Mutating a nanobody against a Clostridium ASCH domain protein

The target is an ASCH domain-containing protein from Clostridium, and the sequence used here may be just one domain of it.

Target sequence: MVHTMRLQEKYFDLIRLNRKIIEVRLNDTKRKSLSINDIIIFFKMSNHSESIKVSVDKITKFSSFKCLLSQIDIKDLGISKKDKNVFLQELSSIYSSADEKQLGVLGIKFHILD

The binder is a nanobody (VHH) of 125 residues, with this starting sequence: QVQLVESGGGLVQAGGSLRLSCAASGRTSSIHGVGWFRQAPGKEREFVAAIYLRSGLTYYADSVKGRFTISRDNAKNTVYLQMNSLKPEDTAVYYCAAASRGSGDSGDEDDYQYWGQGTQVTVSS

In silico complex, binder last:
Amino acid sequence: MVHTMRLQEKYFDLIRLNRKIIEVRLNDTKRKSLSINDIIIFFKMSNHSESIKVSVDKITKFSSFKCLLSQIDIKDLGISKKDKNVFLQELSSIYSSADEKQLGVLGIKFHILD
Amino acid sequence: QVQLVESGGGLVQAGGSLRLSCAASGRTSSIHGVGWFRQAPGKEREFVAAIYLRSGLTYYADSVKGRFTISRDNAKNTVYLQMNSLKPEDTAVYYCAAASRGSGDSGDEDDYQYWGQGTQVTVSS
């Protein structure tokens, strides 16, 4: 199955450089359809001119973004340990705490396809 | 259960400015984010800008960065698109759309459940 997802430019660039191999999302209805070996085509939020094709290697559900960050290697998200709190603030600007509690969150591990 | 009404469109000369409004009614407490999309004749509808209402976080398409500003007035349940330095290429029907949940995919039409009727913006050379 093929999915499309949009990323902020900085995270798109980190995936292209193979520095980011895990994407984090709310476990909403759209994400519940993801399965291992599915294909994701990433685009920048700002335009459709560039894309990155990846294959899903692992999907892990967590009760919260904080829980996810305590259990995964933060470098696989493409961020440094010193930026952990800034990253959590960014996620809270995108996702409500109510949805986070109700639905949980996903770590989606992948690798780039040629 | 949510209704969106755009206003503020019209005819303007290149280099000019317009301010679009998107007024929300109905179950407005269920709205998490608002986006603007536009469609020129014979072209696919494209993302312009989005804002999350609680946090104020914004996103812009590359074609409008630095010229357009999305903003909100939560007390009035209204989102605005300030369009400056308008170009003939900005001519389109502009639609506002509302999402009930953050998705990380703000530029994807599929994440918006409610759509307005559109307002025409025409930029003459």
């Amino acid at each position: 199955m093929v999915h499309t997802m949009r990323l902020q430019e900085k995270y798109f660039d980190l995936i292209r450089l193979n520095r980011k191999i895990i994407e984090v999302r709310l476990n909403d209805t759209k994400r519940k359809s993801l399965s291992i070996n599915d294909i994701i085509i990433f685009f920048k939020m700002s335009n459709h001119s560039e894309s990155i094709k990846v294959s899903v290697d692992k999907i892990t559900k967590f009760s919260s973004f904080k829980c996810l960050l305590s259990q995964i290697d933060i470098k696989d998200l493409g961020i440094s340990k010193k930026d952990k709190n800034v990253f959590l603030q960014e996620l809270s600007s995108i996702y409500s705490s109510a949805d986070e509690k109700q639905l949980g969150v996903l770590g989606i591990k992948f690798h780039i396809l040629d | 259960q949510v209704q969106l009404v755009e206003s503020g469109g019209g005819l303007v000369q290149a280099g000019g400015s317009l301010r679009l409004s998107c007024a929300a009614s109905g179950r407005t407490s269920s709205i998490h984010g608002v986006g603007w999309f536009r469609q020129a004749p014979g072209k696919e509808r494209e993302f312009v800008a989005a804002i999350y209402l609680r946090s104020g976080l914004t996103y812009y398409a590359d074609s409008v960065k630095g010229r357009f500003t999305i903003s909100r007035d939560n007390a009035k349940n209204t989102v605005y698109l300030q369009m400056n330095s308008l170009k003939p290429e900005d001519t389109a029907v502009y639609y506002c759309a509302a999402a009930s949940r953050g998705s990380g995919d703000s530029g994807d039409e599929d994440d918006y459940q409610y759509w307005g009727q559109g307002t025409q913006v025409t930029v003459s050379s």

The site on the target includes a basic patch made of R6, R25, K30 and R31, with the acidic E23 and D28 nearby. It also takes in the stretch from S92 to Y95, a surface formed by L26, D99 and L103, and a loop carrying M45, S46 and N47. Both chains are numbered sequentially, without an antibody numbering scheme.

Every structure and binding effect described here is predicted by computation, and none is measured. Each mutant is made from and compared with the parent sequence, meaning the best design up to that point. Mutations are always in the nanobody.

The first mutant combines H to N at position 32 in CDR1 with Y to F at position 52 in CDR2, and it underperforms the parent sequence by a wide margin in silico. In the parent, H32 hydrogen-bonds to the backbone of target I94 while Y52 rests against that same residue. The mutant yields no reliable model of the complex, so the new contacts are unknown and neither mutation can be singled out.

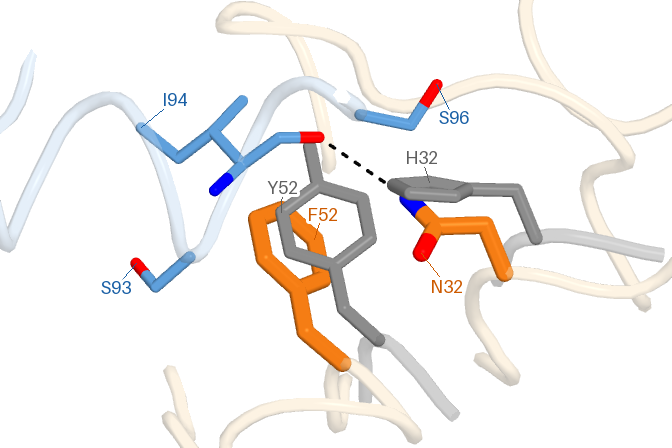
H to N at position 32 and Y to F at position 52 near target S93, I94 and S96, with old side chains in gray, new ones in orange and target residues in blue. Throughout, dashed lines are the polar contacts of just the one model drawn; the text follows the consensus of the predictions, so the two can differ.

Changing D to S at position 105, in CDR3, gives a mutant that greatly underperforms in silico. D105 forms salt bridges with target R25, K30 and R31 and a hydrogen bond to the backbone of R6. Serine is shorter and neutral, and the mutant cannot be placed on the target with confidence. The basic patch probably needs a negative charge here.

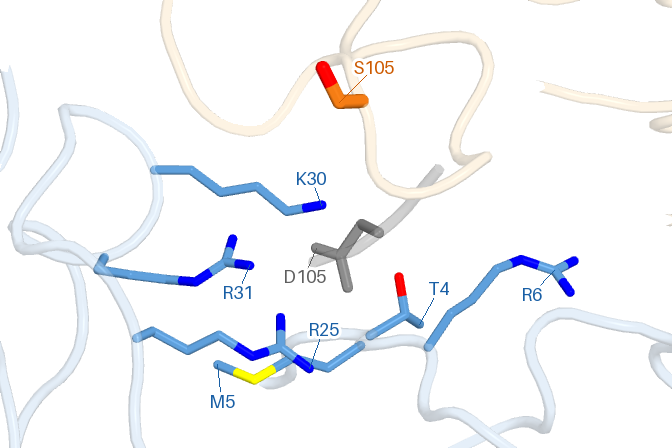
D to S at position 105, overlaid on the parent's pose, with target R6, R25, K30 and R31.

With S to D at position 103, the design again underperforms badly in silico. The backbone of binder S103 hydrogen-bonds to target R25, R31 and Y95, whereas the mutant has no dependable binding geometry. An acid might seem to suit the arginines, but target D28 is also close, and repulsion or a disturbed loop shape may outweigh any attraction.

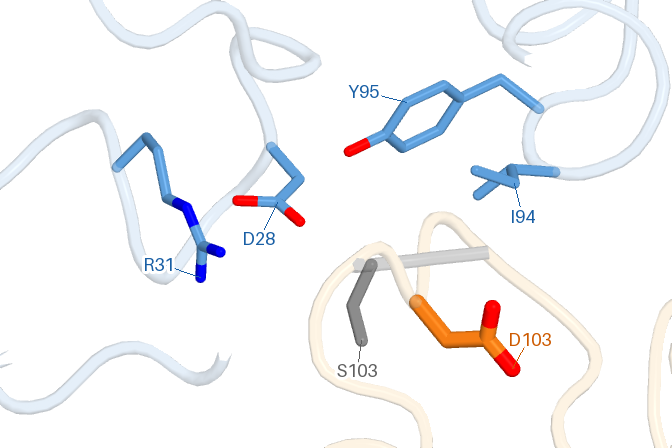
S to D at position 103, with target D28, R31, I94 and Y95.

The mutant with S to W at position 106 underperforms in silico. The serine only grazes target M45, and the tryptophan finds no lasting contact. Its large ring gains nothing at the interface, though the contacts do not explain the decline.

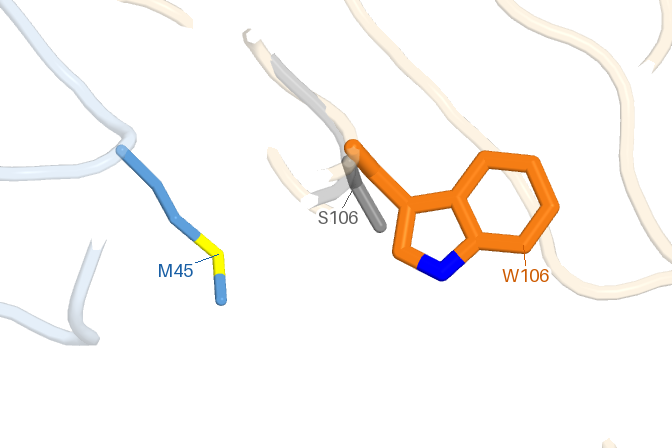
S to W at position 106, with target M45.

D to F at position 105 underperforms severely in silico, and the model cannot settle on a complex. Phenylalanine can supply neither the aspartate's salt bridges nor its side-chain hydrogen bond. Since a small polar residue and a large aromatic one both fare poorly, the lost carboxylate is a likelier cause than size.

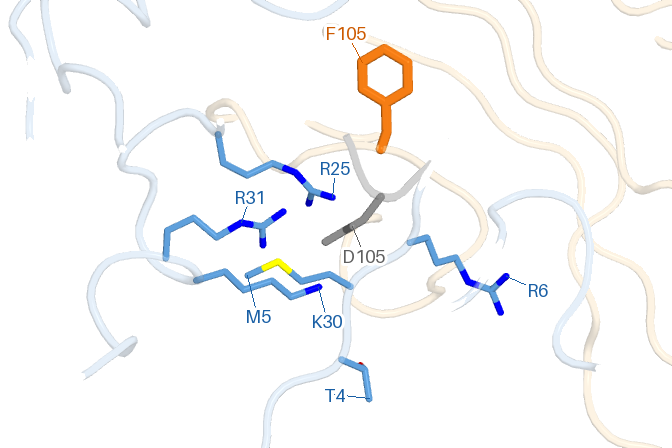
D to F at position 105, overlaid on the parent's pose, with target R6, R25, K30 and R31.

Pairing D to L at position 105 with D to P at position 111 makes a mutant that underperforms heavily in silico. Besides the D105 network, it gives up the salt bridge from binder D111 to target K30, and its placement is uncertain. Leucine roughly matches aspartate in shape but has no charge, and proline restricts the backbone. Their effects cannot be separated here.

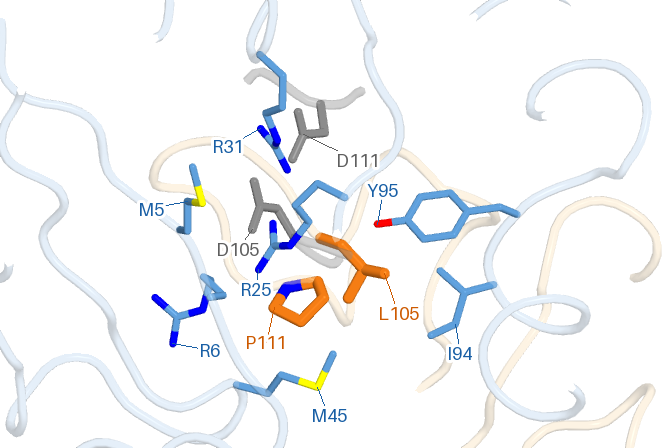
D to L at position 105 and D to P at position 111, with target R6, R25, R31 and Y95.

Next come D to P at position 105 and D to T at position 108, which together underperform by a long way in silico. Both aspartates pair with target K30 in the parent sequence, and no trustworthy pose emerges without them. Because changing D105 alone can cause a decline this large, the mutant says little about threonine at 108.

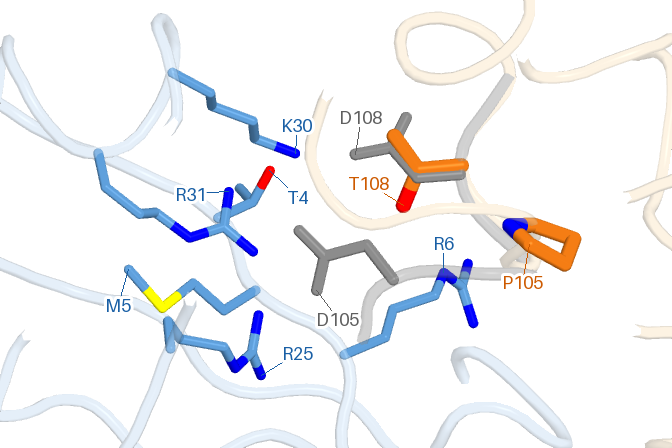
D to P at position 105 and D to T at position 108, overlaid on the parent's pose, with target R6, R25, K30 and R31.

On its own, D to Y at position 108 also greatly underperforms in silico. The residue that forms a salt bridge with target K30 becomes a bulky neutral ring, and the predicted complex is unreliable. D105 is still present, which suggests that one acid is not enough for the basic patch, although crowding could contribute too.

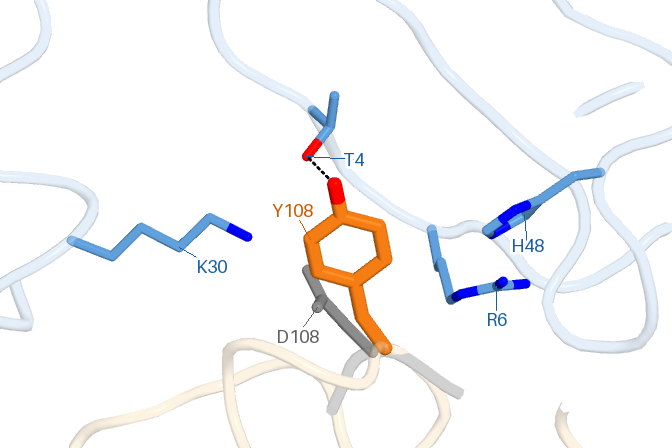
D to Y at position 108, with target T4, R6, K30 and H48.

G to I at position 102 leaves the design underperforming sharply in silico. The glycine lies lightly against target L26, D28, I94 and Y95. Isoleucine does press against I94, but the hydrogen bond from binder H32 to that residue's backbone disappears. A branched side chain may be too large or too rigid for this part of CDR3, whatever hydrophobic contact it adds.

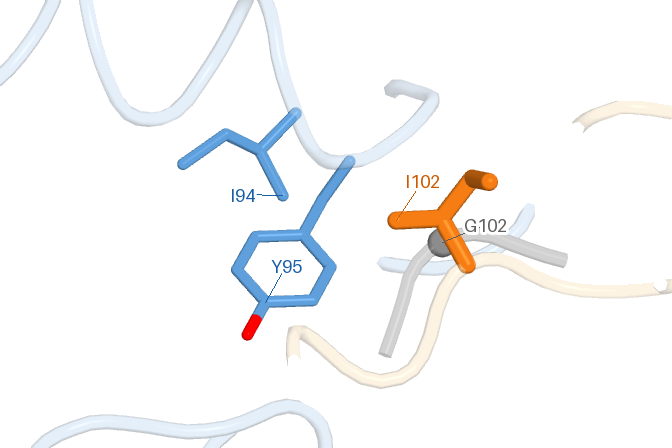
G to I at position 102, with target I94 and Y95.

With G to E at position 104, the mutant underperforms in silico. Glycine only skims target R6, R25, M45, I94 and Y95. Glutamate fills space against R25, I94 and Y95, forming a salt bridge with R25 and a hydrogen bond to Y95. However, it brings its charge close to target E23, and binder S103 loses its backbone hydrogen bonds to R25, R31 and Y95. These costs appear to exceed the gains.

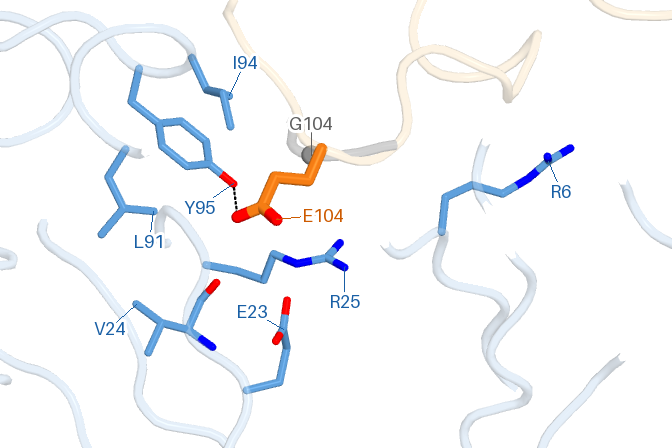
G to E at position 104, with target E23, V24, R25, I94 and Y95.

The combination of Y to F at position 52 and G to Q at position 104 outperforms the parent sequence in silico. F52 lies against target I94 just as the tyrosine does. Q104, unlike the glycine, nestles against R25, I94 and Y95 and hydrogen-bonds to Y95 and the backbone of V24. Binder H32 loses its bond to I94, and S103 its bonds to R25 and R31. Glutamine offers glutamate's reach without a charge beside E23, a plausible reason for the gain, but neither mutation is tested alone. Both are carried into the new parent sequence.

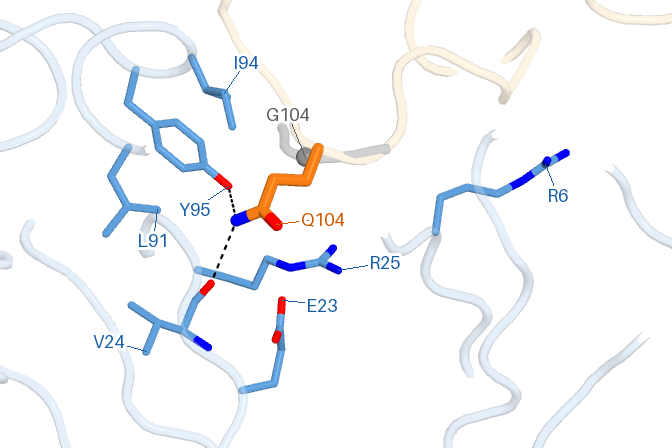
G to Q at position 104, with target E23, V24, R25, I94 and Y95.

A mutant carrying R to P at position 101 and G to R at position 107 falls far short in silico. In the parent, R101 lies along target L26, D99 and L103 and forms a salt bridge with D99, while the backbone of G107 hydrogen-bonds to target R6. The mutant has no credible docked structure. Proline lacks arginine's reach and charge, and the new arginine adds positive charge near the basic patch, so either could be responsible.

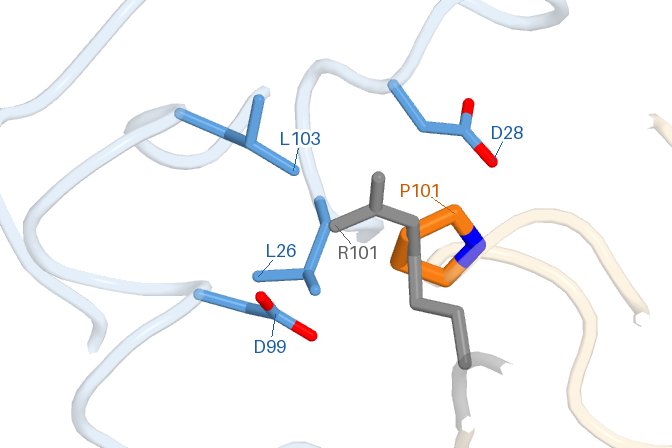
R to P at position 101, with target L26, D28, D99 and L103.

In CDR2, F to K at position 52 together with S to F at position 55 underperforms by a large margin in silico. The ring against target I94 gives way to a lysine that merely brushes S93. F55 still leans on S93 but lacks the serine's hydrogen bond to its backbone. The pair thus removes both a hydrophobic and a polar contact, and either loss may matter.

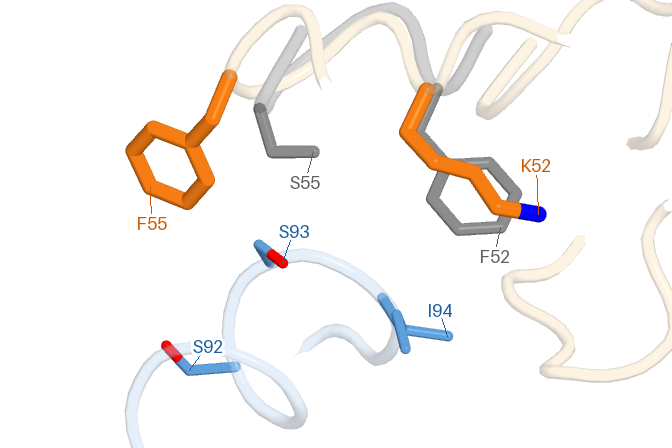
F to K at position 52 and S to F at position 55, with target S92, S93 and I94.

D to N at position 105 with G to Y at position 107 underperforms drastically in silico. The parent's salt bridges from D105 and its contacts with target R6 from both positions give way to an uncertain pose. Asparagine keeps aspartate's shape without its charge, so the result fits a need for an acid, but the bulky tyrosine prevents a clean test.

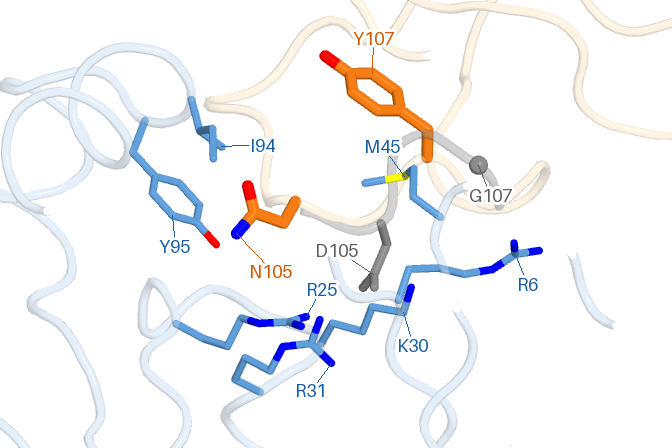
D to N at position 105 and G to Y at position 107, overlaid on the parent's pose, with target R6, R25, K30 and R31.

When R to F at position 101 accompanies S to P at position 103, the mutant greatly underperforms in silico. F101 keeps contact with target L103 but loses L26 and the salt bridge with D99. Binder S103, by now only lightly touching I94 and Y95, becomes a proline with no persistent contact. Q104 trades its hydrogen bond to V24 for bonds to D28 and the L26 backbone, while binder L57 and D62 lose their close fit against target S93 and S46, respectively. Such widespread changes suggest a shifted interface.

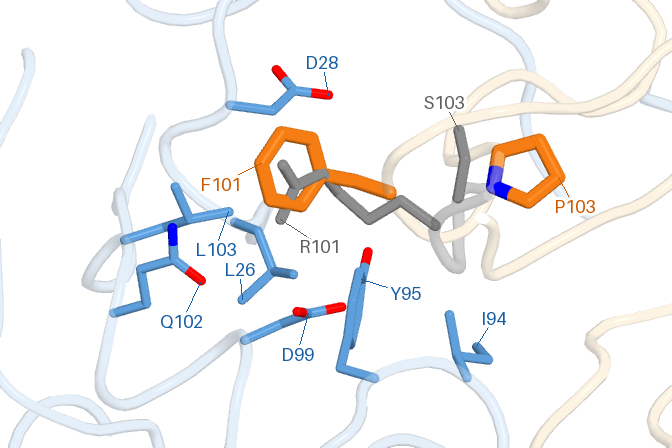
R to F at position 101 and S to P at position 103, with target L26, D28, I94, Y95, D99 and L103.

G to S at position 33, in CDR1, outperforms the parent sequence in silico. Neither residue makes sustained contact with the target, but the neighboring H32 regains its hydrogen bond to the backbone of target I94. The effect is probably indirect, with serine steadying the loop because it is less flexible than glycine. S33 joins the parent sequence.

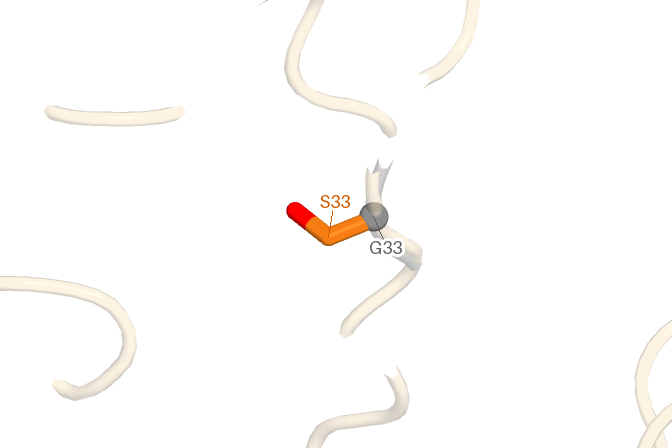
G to S at position 33, with no target residue near enough to be drawn.

H to R at position 32 plus L to V at position 57 produces a mutant that underperforms heavily in silico. R32 gives up the histidine's bond to target I94 and only grazes S96. L57 sits snugly against S93 and I94, whereas the shorter valine scarcely reaches S93. Binder R101 also loses contact with target L103. The interface seems to loosen, though the share of each mutation is unknown.

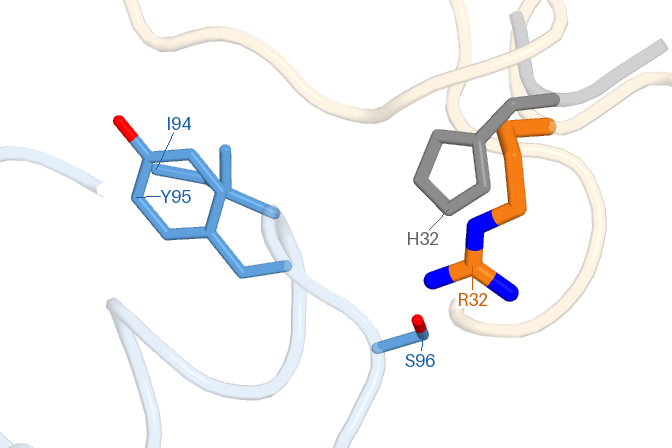
H to R at position 32, with target I94, Y95 and S96.

The single mutation L to E at position 57 underperforms by a wide margin in silico. Glutamate hydrogen-bonds to target S93 but does not reproduce leucine's close fit against S93 and I94. Although binder F52 gains contact with S93, S55 loses its bond to the S93 backbone and D62 no longer sits tightly against target S46. Taken with the valine mutant, this suggests a preference for a nonpolar side chain of leucine's length.

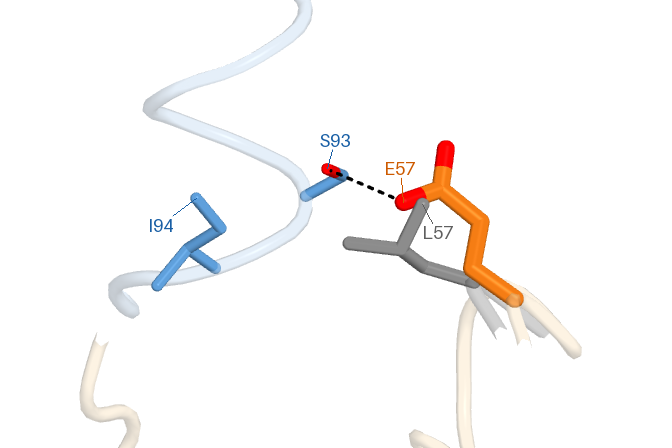
L to E at position 57, with target S93 and I94.

H to N at position 32 combined with D to E at position 111 outperforms the parent sequence in silico, and both mutations are kept. N32 only brushes target I94, without the histidine's hydrogen bond. D111 has no stable contact in this parent, but the longer E111 forms a salt bridge with target K30. Binder D110 also gains a salt bridge with K30, and D108 one with R6. Better charge pairing is a likely explanation, though the two mutations are not separated. N32 and F52, which fare so poorly together in the first mutant, now coexist, so their effect seems to depend on the surrounding sequence.

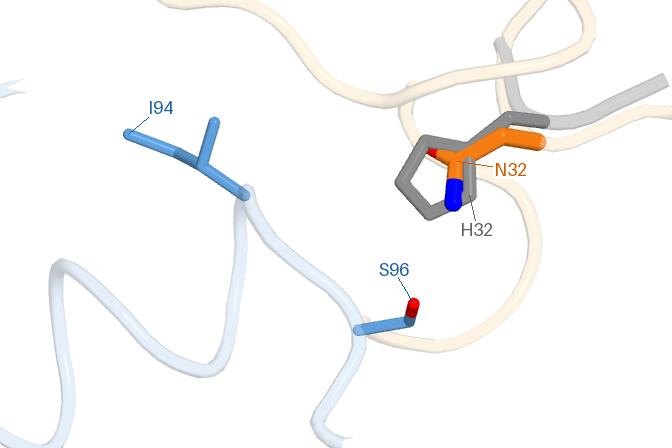
H to N at position 32, with target I94 and S96.

This mutant is the best design of the run. It carries N32, S33, F52, Q104 and E111, far outperforms the starting nanobody in silico, and has a confidently predicted interface.

Final sequence: QVQLVESGGGLVQAGGSLRLSCAASGRTSSINSVGWFRQAPGKEREFVAAIFLRSGLTYYADSVKGRFTISRDNAKNTVYLQMNSLKPEDTAVYYCAAASRGSQDSGDEDEYQYWGQGTQVTVSS

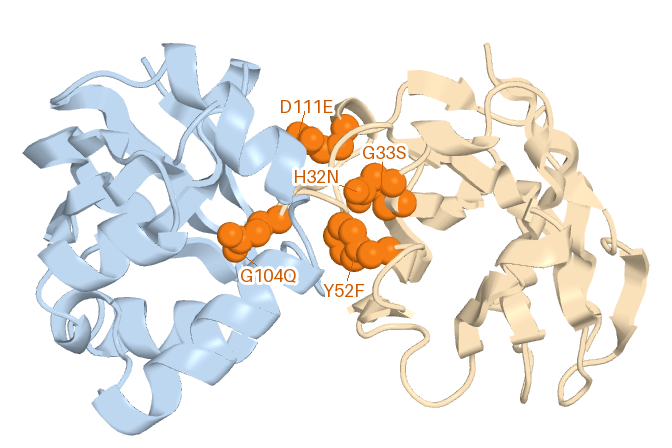
The whole final complex, with the target in pale blue, the binder in pale orange and the side chains that differ from the start as orange spheres.

Above all, the predictions favor an acidic CDR3 facing the target's basic patch. In the final model, D105 pairs with R25 and R31 and bonds to the R6 backbone, D108 pairs with R6, and D110 and E111 pair with K30. Every mutant that replaces D105 or D108 fares much worse. Position 104 appears to suit a long, neutral, polar side chain that can reach target V24 and Y95, and position 101 an arginine that spans target L26 and L103 while pairing with D99.

In CDR2, the predictions favor an aromatic ring at 52 and leucine at 57 against target I94, with serine at 55 bonding to the S93 backbone. R54 against target S92, Y59 against Q8 and M45, and framework D62 against S46 and N47 also carry the modelled interface, but no mutant tests them. In CDR1, serine is favored over glycine at 33, and the hydrogen bond from position 32 appears dispensable in the final context.

The changes to avoid, by these predictions, are extra acids at 57, 103 or 104 and bulky residues at 102 or 106. Mutants that add proline to CDR3 or replace G107 also do poorly, though always alongside another mutation. The favored designs keep the existing CDR3 acids or extend their reach, and leave the loop's small residues at 102, 103, 106 and 107 in place.